# Side-chain changes in a minibinder directed at NirD

The starting design was an 89-residue minibinder that lay with its second and third helices against the strands and loops of an archaeal NirD, the small subunit of nitrite reductase. All structures and binding outcomes described here were computed, and none came from experiment.

Target sequence: MVFIEVCSRYEIDKDSSKFININNKELALFNIDNEFFAVDNTCPHQGGSLSEGEIHQEEVTCPLHCWMFNIKSGQCLNIPSIKVKTYKIKVENEKILVDL

Starting binder sequence: MLSIEEIVRIILEEGDRVRGRSIEERYSPLREVFREMFRYFFERMERLRENGEENSEEYRQARENHRALIELYRAFVEEFRRERRRERQ

A model of the two together, with the target as the first chain:
């Protein structure tokens, strides 16, 4: 349980996402209404990039086959048994830290 | 099973229902219609798979109609992106 600084909070605009590759882990980092969330970037279906997906409210749509995920919980909305891994985040001194 | 014609009709009917609303007030209900149709195809294809029918004509048709729905969704998202660019929010 180690929080690692990944970027400044100002690198992700409201209702936007950022791809982060750190320690060989690919993450999609989201700013949803000025609250920050992190999930695995790789869609569990066939590897689409969630950081490149359409964001609407608290949901992201994988660009390859339109699997939709709740960003806060990681829950796939199309297939209830599927989740994408989520990560704990904290913001300290305007920096976003993730517990990998 | 939902045909491509029925998919288009459902989308157009919701579009008519929300006509005249702001961009985001039209986007959300239309997106919900798409989400419900995506769930419909997932559940149908899973039922067929569980019954050993993934090589059936019905399963093949479901995959084709699901693919068409994906293309319609992409067009829907792109159209609203264009509208947002034309209207500053």
């Amino acid at each position: 349980m180690v929080f690692i600084e990944v970027c400044s909070r100002y690198e992700i605009d409201k209702d936007s996402s950022k791809f982060i590759n750190i320690n060989n882990k690919e993450l999609a980092l989201f700013n949803i209404d000025n609250e920050f969330f992190a999930v695995d970037n790789t869609c569990p279906h066939q590897g689409g990039s969630l950081s490149e997906g359409e964001i609407h409210q608290e949901e992201v749509t994988c660009p390859l086959h339109c699997w939709m995920f709740n960003i806060k919980s990681g829950q796939c909305l199309n297939i209830p048994s599927i989740k994408v891994k989520t990560y704990k985040i904290k913001v300290e001194n305007e920096k976003i830290l993730v517990d990998l | 099973m939902l045909s491509i014609e029925e998919i288009v009709r459902i989308i157009l009917e919701e579009g008519d229902r929300v006509r005249g609303r702001s961009i985001e007030e039209r986007y959300s209900p239309l997106r919900e219609v798409f989400r419900e149709m995506f769930r419909y195809f997932f559940e149908r294809m899973e039922r067929l798979r569980e019954n050993g029918e993934e090589n059936s004509e019905e399963y093949r048709q479901a995959r084709e109609n699901h693919r068409a729905l994906i293309e319609l969704y992409r067009a829907f998202v792109e159209e609203f992106r264009r509208e947002r660019r034309r209207e500053r929010q």

At one end of the interface, the binder's Tyr27, Ser28, Arg31, Arg35 and Val77 met a polar patch formed by the target's Glu54, His56 and Glu59. In the middle, the binder's Phe38 and Tyr73 covered the target's Cys66 and Met68. The binder's Phe42, Ile70 and Arg74 reached the neighbouring target loops, around Ile79, His65 and Pro63 respectively. Each trial altered the current lead, the best design up to that point, and was compared with it.

## Trial 1: E43Q

The change E43Q removed the charge from the binder's Glu43, a helix 2 residue with no stable target contact. Predicted binding was unchanged, and the starting design remained the lead. Gln43 only grazed the target's Asn78, probably too lightly to matter.

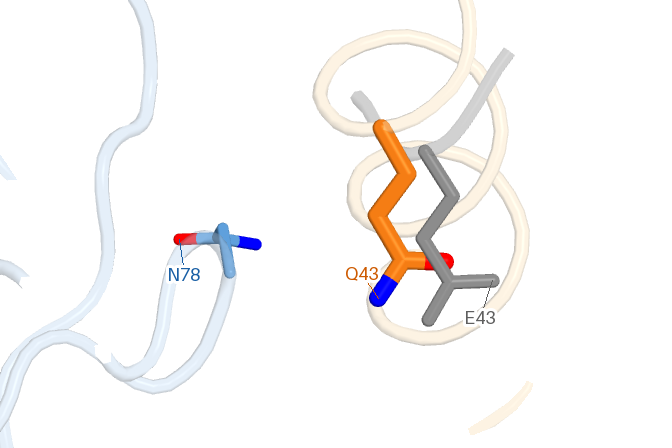
E43Q beside the target's Asn78, with the old side chain in gray, the new one in orange and target residues in blue. Only one of the repeated predictions is pictured each time, with dashes for its possible hydrogen bonds; the text counts only contacts that most of the models share.

## Trial 2: R31I

R31I replaced an arginine on helix 2 that formed salt bridges with the target's Glu54 and Glu59, hydrogen-bonded to Thr61 and rested on His56. The variant ranked worse and was dropped. It could not be placed reliably on the target, plausibly because a short, branched hydrocarbon offers nothing to these polar groups.

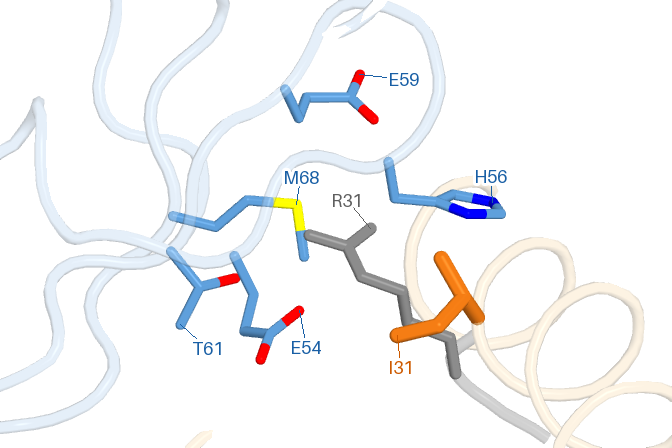
R31I with the target's Glu54, His56, Glu59, Thr61 and Met68.

## Trial 3: R31Y and N65V

R31Y put an aromatic ring in place of the same salt-bridging arginine, while N65V altered a helix 3 residue with no lasting target contact. Predicted binding was stronger, and this design became the current lead.

Tyr31 lay against the target's His56 and Met68 and hydrogen-bonded to Glu59, whereas Val65 stayed clear of the target. Elsewhere, the binder's Arg81 gained a salt bridge to the target's Glu54, and Phe42 gained contact with Cys66. Tyrosine may suit this site by combining a broad packing face with a hydroxyl for the acid, although its effect was not separated from that of N65V.

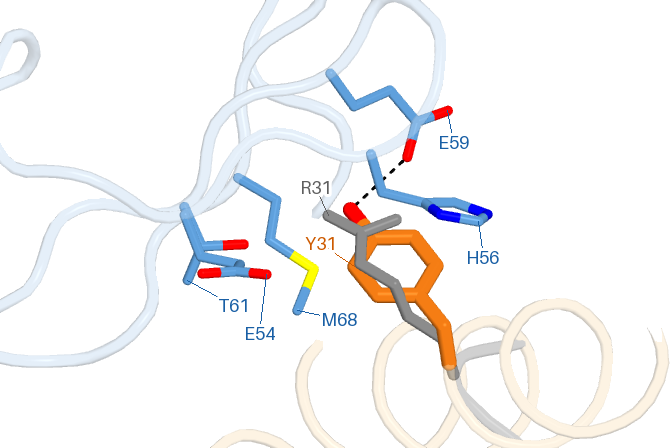
R31Y with the target's Glu54, His56, Glu59, Thr61 and Met68.

## Trial 4: E43D, Y73R and R81W

E43D shortened a side chain that brushed the target's Asn78. On helix 3, Y73R replaced a tyrosine that hydrogen-bonded to the target's Thr61 and covered Cys66 and Met68, and R81W removed the salt bridge to Glu54. The design ranked far worse and was discarded, with no dependable binding arrangement. Placing a charge over the central sulfur-containing residues may have been costly, but the lost salt bridge could also have contributed.

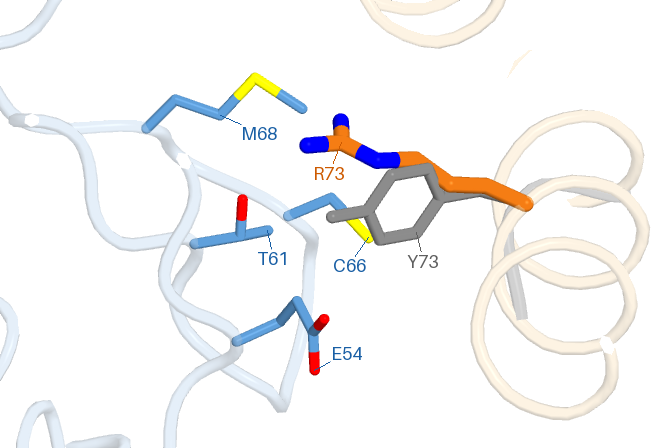
Y73R laid onto the earlier design's pose, with the target's Glu54, Thr61, Cys66 and Met68.

## Trial 5: S28Y

The binder's Ser28, on helix 2, hydrogen-bonded to the target's His56, and S28Y made it much larger. Predicted binding was reduced, so the serine stayed. Tyr28 leaned on the target's Gln57, while the binder's Tyr27 and Tyr73 formed hydrogen bonds to His56. Farther along, the binder's Arg35 and Arg39 lost contact with the target's Leu77 and Asn78, respectively, suggesting that the bulky ring had shifted the helix.

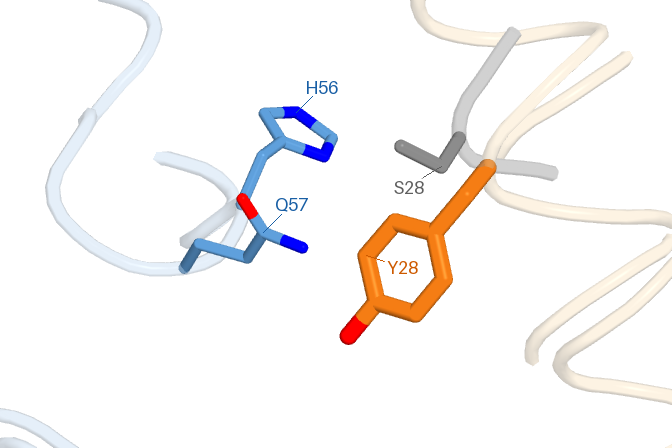
S28Y with the target's His56 and Gln57.

## Trial 6: S28H, R39A and N55G

S28H again replaced the serine bonded to the target's His56. It was joined by R39A, which trimmed a helix 2 arginine resting on the target's Asn78, and N55G, in a binder loop without steady target contact. By the model, this variant was far less likely to bind, and it was set aside. Its position on the target was uncertain. A ring at position 28 may again have been too large, though the other changes could not be excluded.

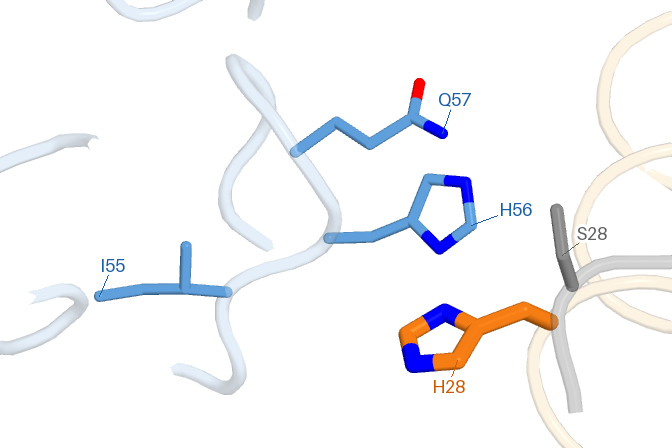
S28H with the target's Ile55, His56 and Gln57.

## Trial 7: Y31V, R39N and R81H

Y31V removed the tyrosine that met the target's His56, Glu59 and Met68. R39N shortened the arginine against Asn78, and R81H replaced the one paired with Glu54. Predicted binding was far weaker, and the lead was retained. No reliable complex emerged, possibly because the binder had given up its links to both target glutamates at positions 31 and 81 simultaneously.

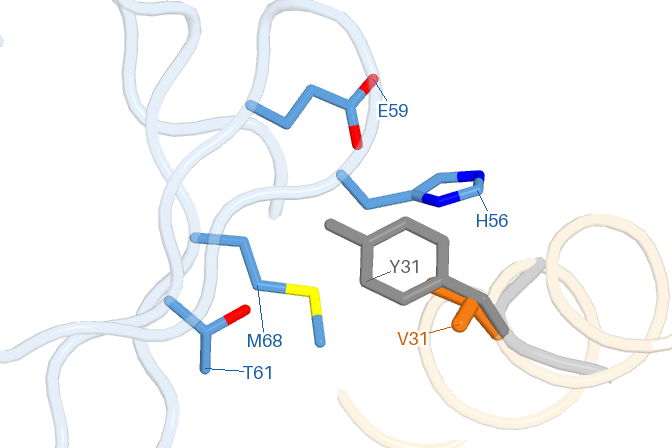
Y31V laid onto the earlier design's pose, with the target's His56, Glu59, Thr61 and Met68.

## Trial 8: R39A, F42Y and H66V

R39A cut back the arginine against the target's Asn78, and F42Y added a hydroxyl to a helix 2 ring touching the target's Cys66, Trp67, Asn78 and Ile79. H66V replaced a helix 3 histidine that skimmed the target's His65. This design ranked far better and took over as the current lead.

Tyr42 still packed against Trp67, Asn78 and Ile79, and now hydrogen-bonded to the backbone of the target's His65. Ala39 lightly touched the target's Leu77 and Asn78, and Val66 made no steady contact. A backbone bond that fixes an already well-packed ring is an attractive explanation, but removing bulk at positions 39 and 66 may also have helped.

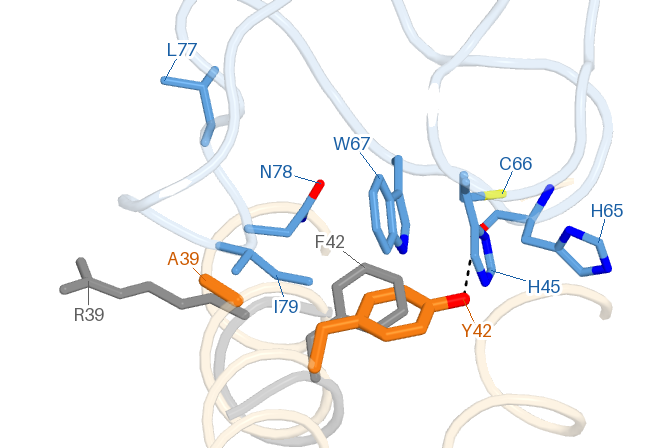
F42Y and R39A with the target's His45, His65, Cys66, Trp67, Leu77, Asn78 and Ile79.

## Trial 9: E43Q

E43Q was tried on the new lead, in which the binder's Glu43 rested against the target's Pro80. The variant ranked about the same and was not adopted. Gln43 kept that contact and hydrogen-bonded to the backbone of the target's Asn78, which packed against the binder's Ala39 instead of Tyr42. An extra bond at this edge may gain little over the bonds to water that it replaces.

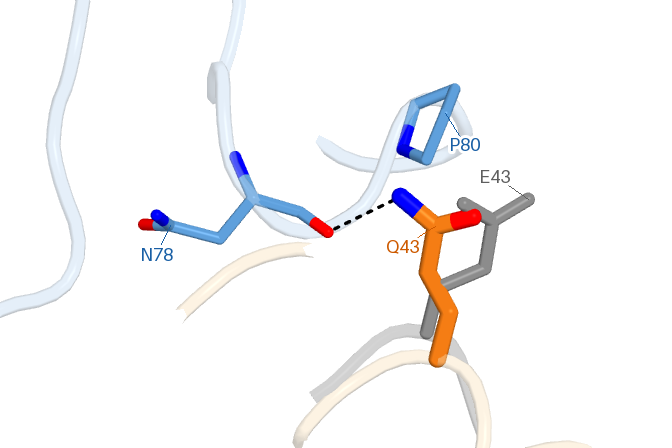
E43Q with the target's Asn78 and Pro80.

## Trial 10: R74K

R74K preserved the charge of a helix 3 arginine that hydrogen-bonded to the backbone of the target's Pro63 and Leu64. Predicted binding was weaker, and the arginine was kept. Lys74 bonded to Pro63 but not Leu64. Arginine's broad guanidinium group can span neighbouring carbonyls, which lysine's single amine apparently could not do here.

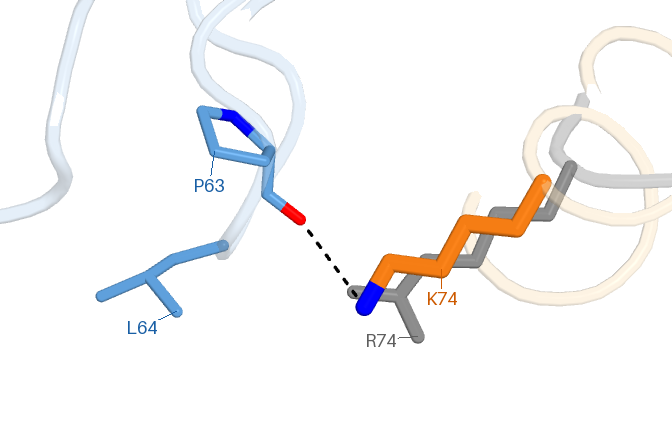
R74K with the target's Pro63 and Leu64.

## Trial 11: E46D

The binder's Glu46, on helix 2, made only glancing contact with the target's Ile79, and E46D shortened it by one methylene. Predicted binding improved, and the change was carried forward. Asp46 sat more closely against Ile79. The shorter, less flexible side chain may fit this edge more easily, although the contact alone does not fully explain the gain.

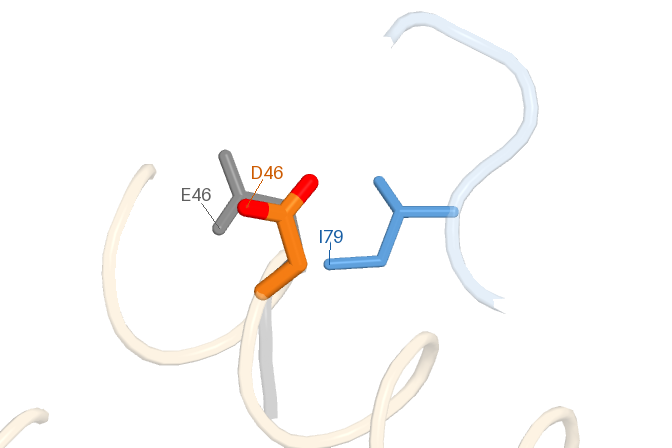
E46D beside the target's Ile79.

## Trial 12: R81H

R81H, now made alone, replaced the arginine that formed a salt bridge with the target's Glu54. The model judged the variant less likely to bind, so Arg81 stayed. His81 still hydrogen-bonded to Glu54, but histidine is shorter and mostly neutral, which suggests that charge or reach mattered here.

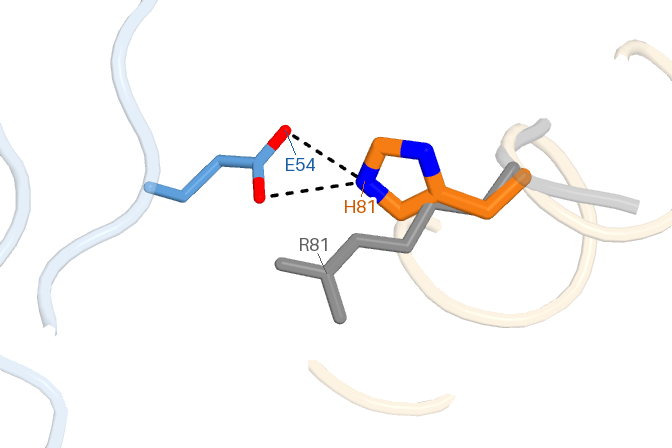
R81H beside the target's Glu54.

## Trial 13: F38I, Y42D and R81Y

F38I replaced the ring over the target's Cys66 and Met68. Y42D removed the tyrosine that bonded to the target's His65 backbone and lay against Trp67, Asn78 and Ile79, while R81Y removed the charge facing Glu54. The combination ranked far worse and was abandoned. It had no trustworthy placement, probably because central packing and polar anchoring were lost together.

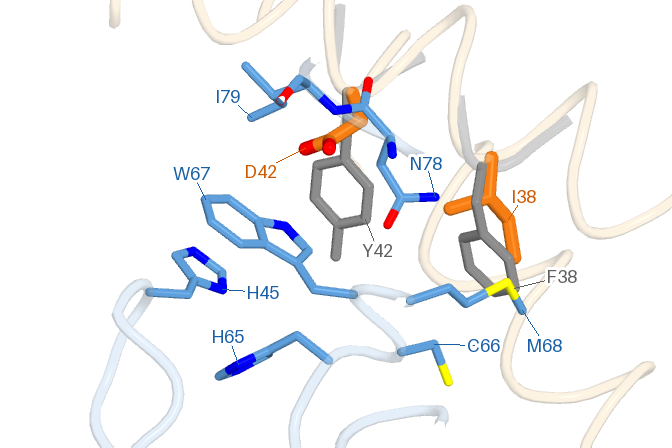
Y42D and F38I laid onto the earlier design's pose, with the target's His45, His65, Cys66, Trp67, Met68, Asn78 and Ile79.

## Trial 14: Y31N and A39W

Y31N shortened the residue contacting the target's His56, Glu59 and Met68, and A39W enlarged one that just reached Leu77 and Asn78. Predicted binding was greatly reduced, and neither change was kept. The binder's placement was again uncertain. Asparagine may have been too short to substitute for tyrosine, tryptophan may have crowded the target loop, or both.

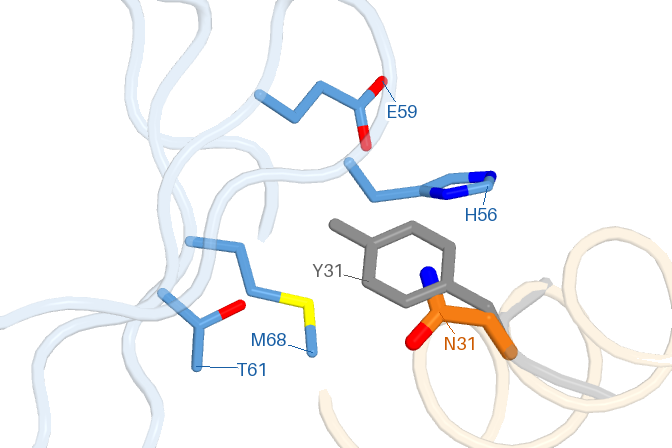
Y31N laid onto the earlier design's pose, with the target's His56, Glu59, Thr61 and Met68.

## Trial 15: E43Q, M45L and F80Y

E43Q, beside the target's Pro80, was combined with M45L on helix 2 and F80Y on helix 3, neither position having a stable target contact. The design ranked worse, leaving the lead in place. Gln43 again bonded to the backbone of the target's Asn78, Leu45 stayed off the target, and Tyr80 grazed Glu54. These contacts did not explain the loss, though the earlier neutrality of E43Q pointed tentatively to the other changes.

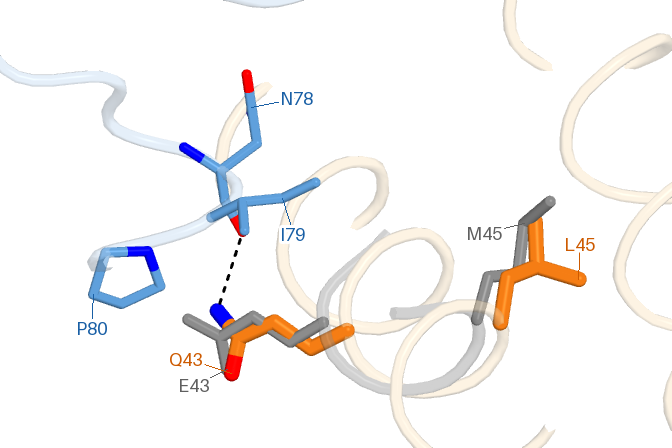
E43Q and M45L with the target's Asn78, Ile79 and Pro80.

## Trial 16: R21M

R21M exchanged a charged residue for a nonpolar one in a binder loop that made no lasting contact with the target. Predicted binding was essentially unchanged, and the change was not retained. Met21 also remained away from the interface, which probably accounts for the lack of effect.

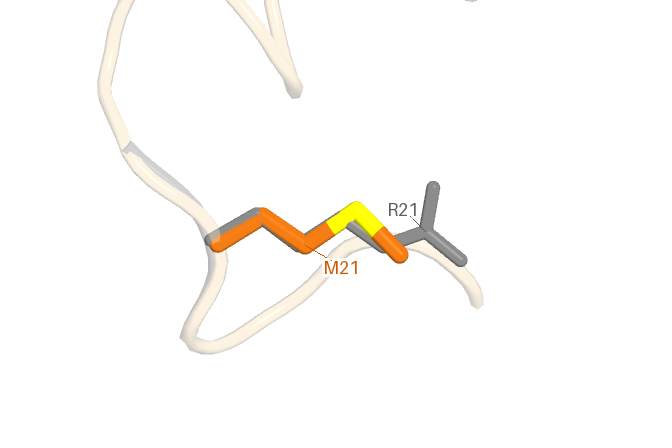
R21M, with no target residue close enough to be drawn.

## The final design and what the target favors

The best design was the one from trial 11, carrying R31Y, R39A, F42Y, E46D, N65V and H66V. It ranked far better than the start, and its interface was predicted with confidence.

Final binder sequence: MLSIEEIVRIILEEGDRVRGRSIEERYSPLYEVFREMFAYFYERMDRLRENGEENSEEYRQAREVVRALIELYRAFVEEFRRERRRERQ

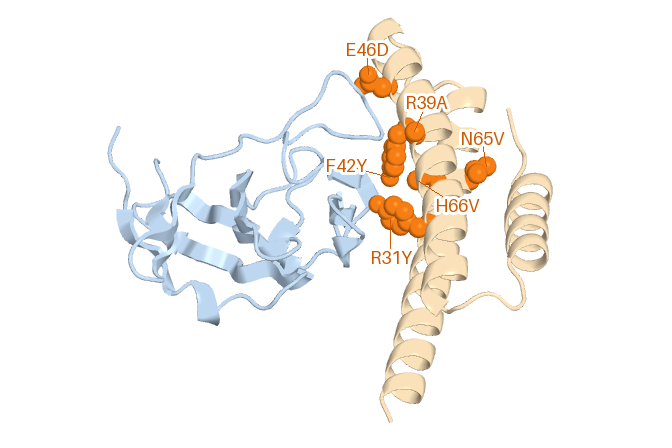
The final complex, with the target in pale blue, the binder in pale orange and side chains that differ from the start as orange spheres.

The predictions favored an aromatic centre, with the binder's Phe38 and Tyr73 over the target's Cys66 and Met68, flanked by tyrosines that both packed and hydrogen-bonded. Tyr31 served the target's His56 and Glu59, and Tyr42 served the His65 backbone and the surface around Trp67 and Ile79. Support for these rings came from their contacts and from combined changes, so their individual contributions remained uncertain.

Single changes gave clearer preferences: arginine at binder position 74 for the target's Pro63 and Leu64 backbone, arginine at 81 for Glu54, a small serine at 28 for His56, and aspartate at 46 beside Ile79. The binder's Tyr27, Arg35, Ile70 and Val77 completed the interface but were never varied. Overall, the predictions favored avoiding short side chains at position 31, rings at 28, loss of the central aromatics and even conservative replacements of Arg74 or Arg81.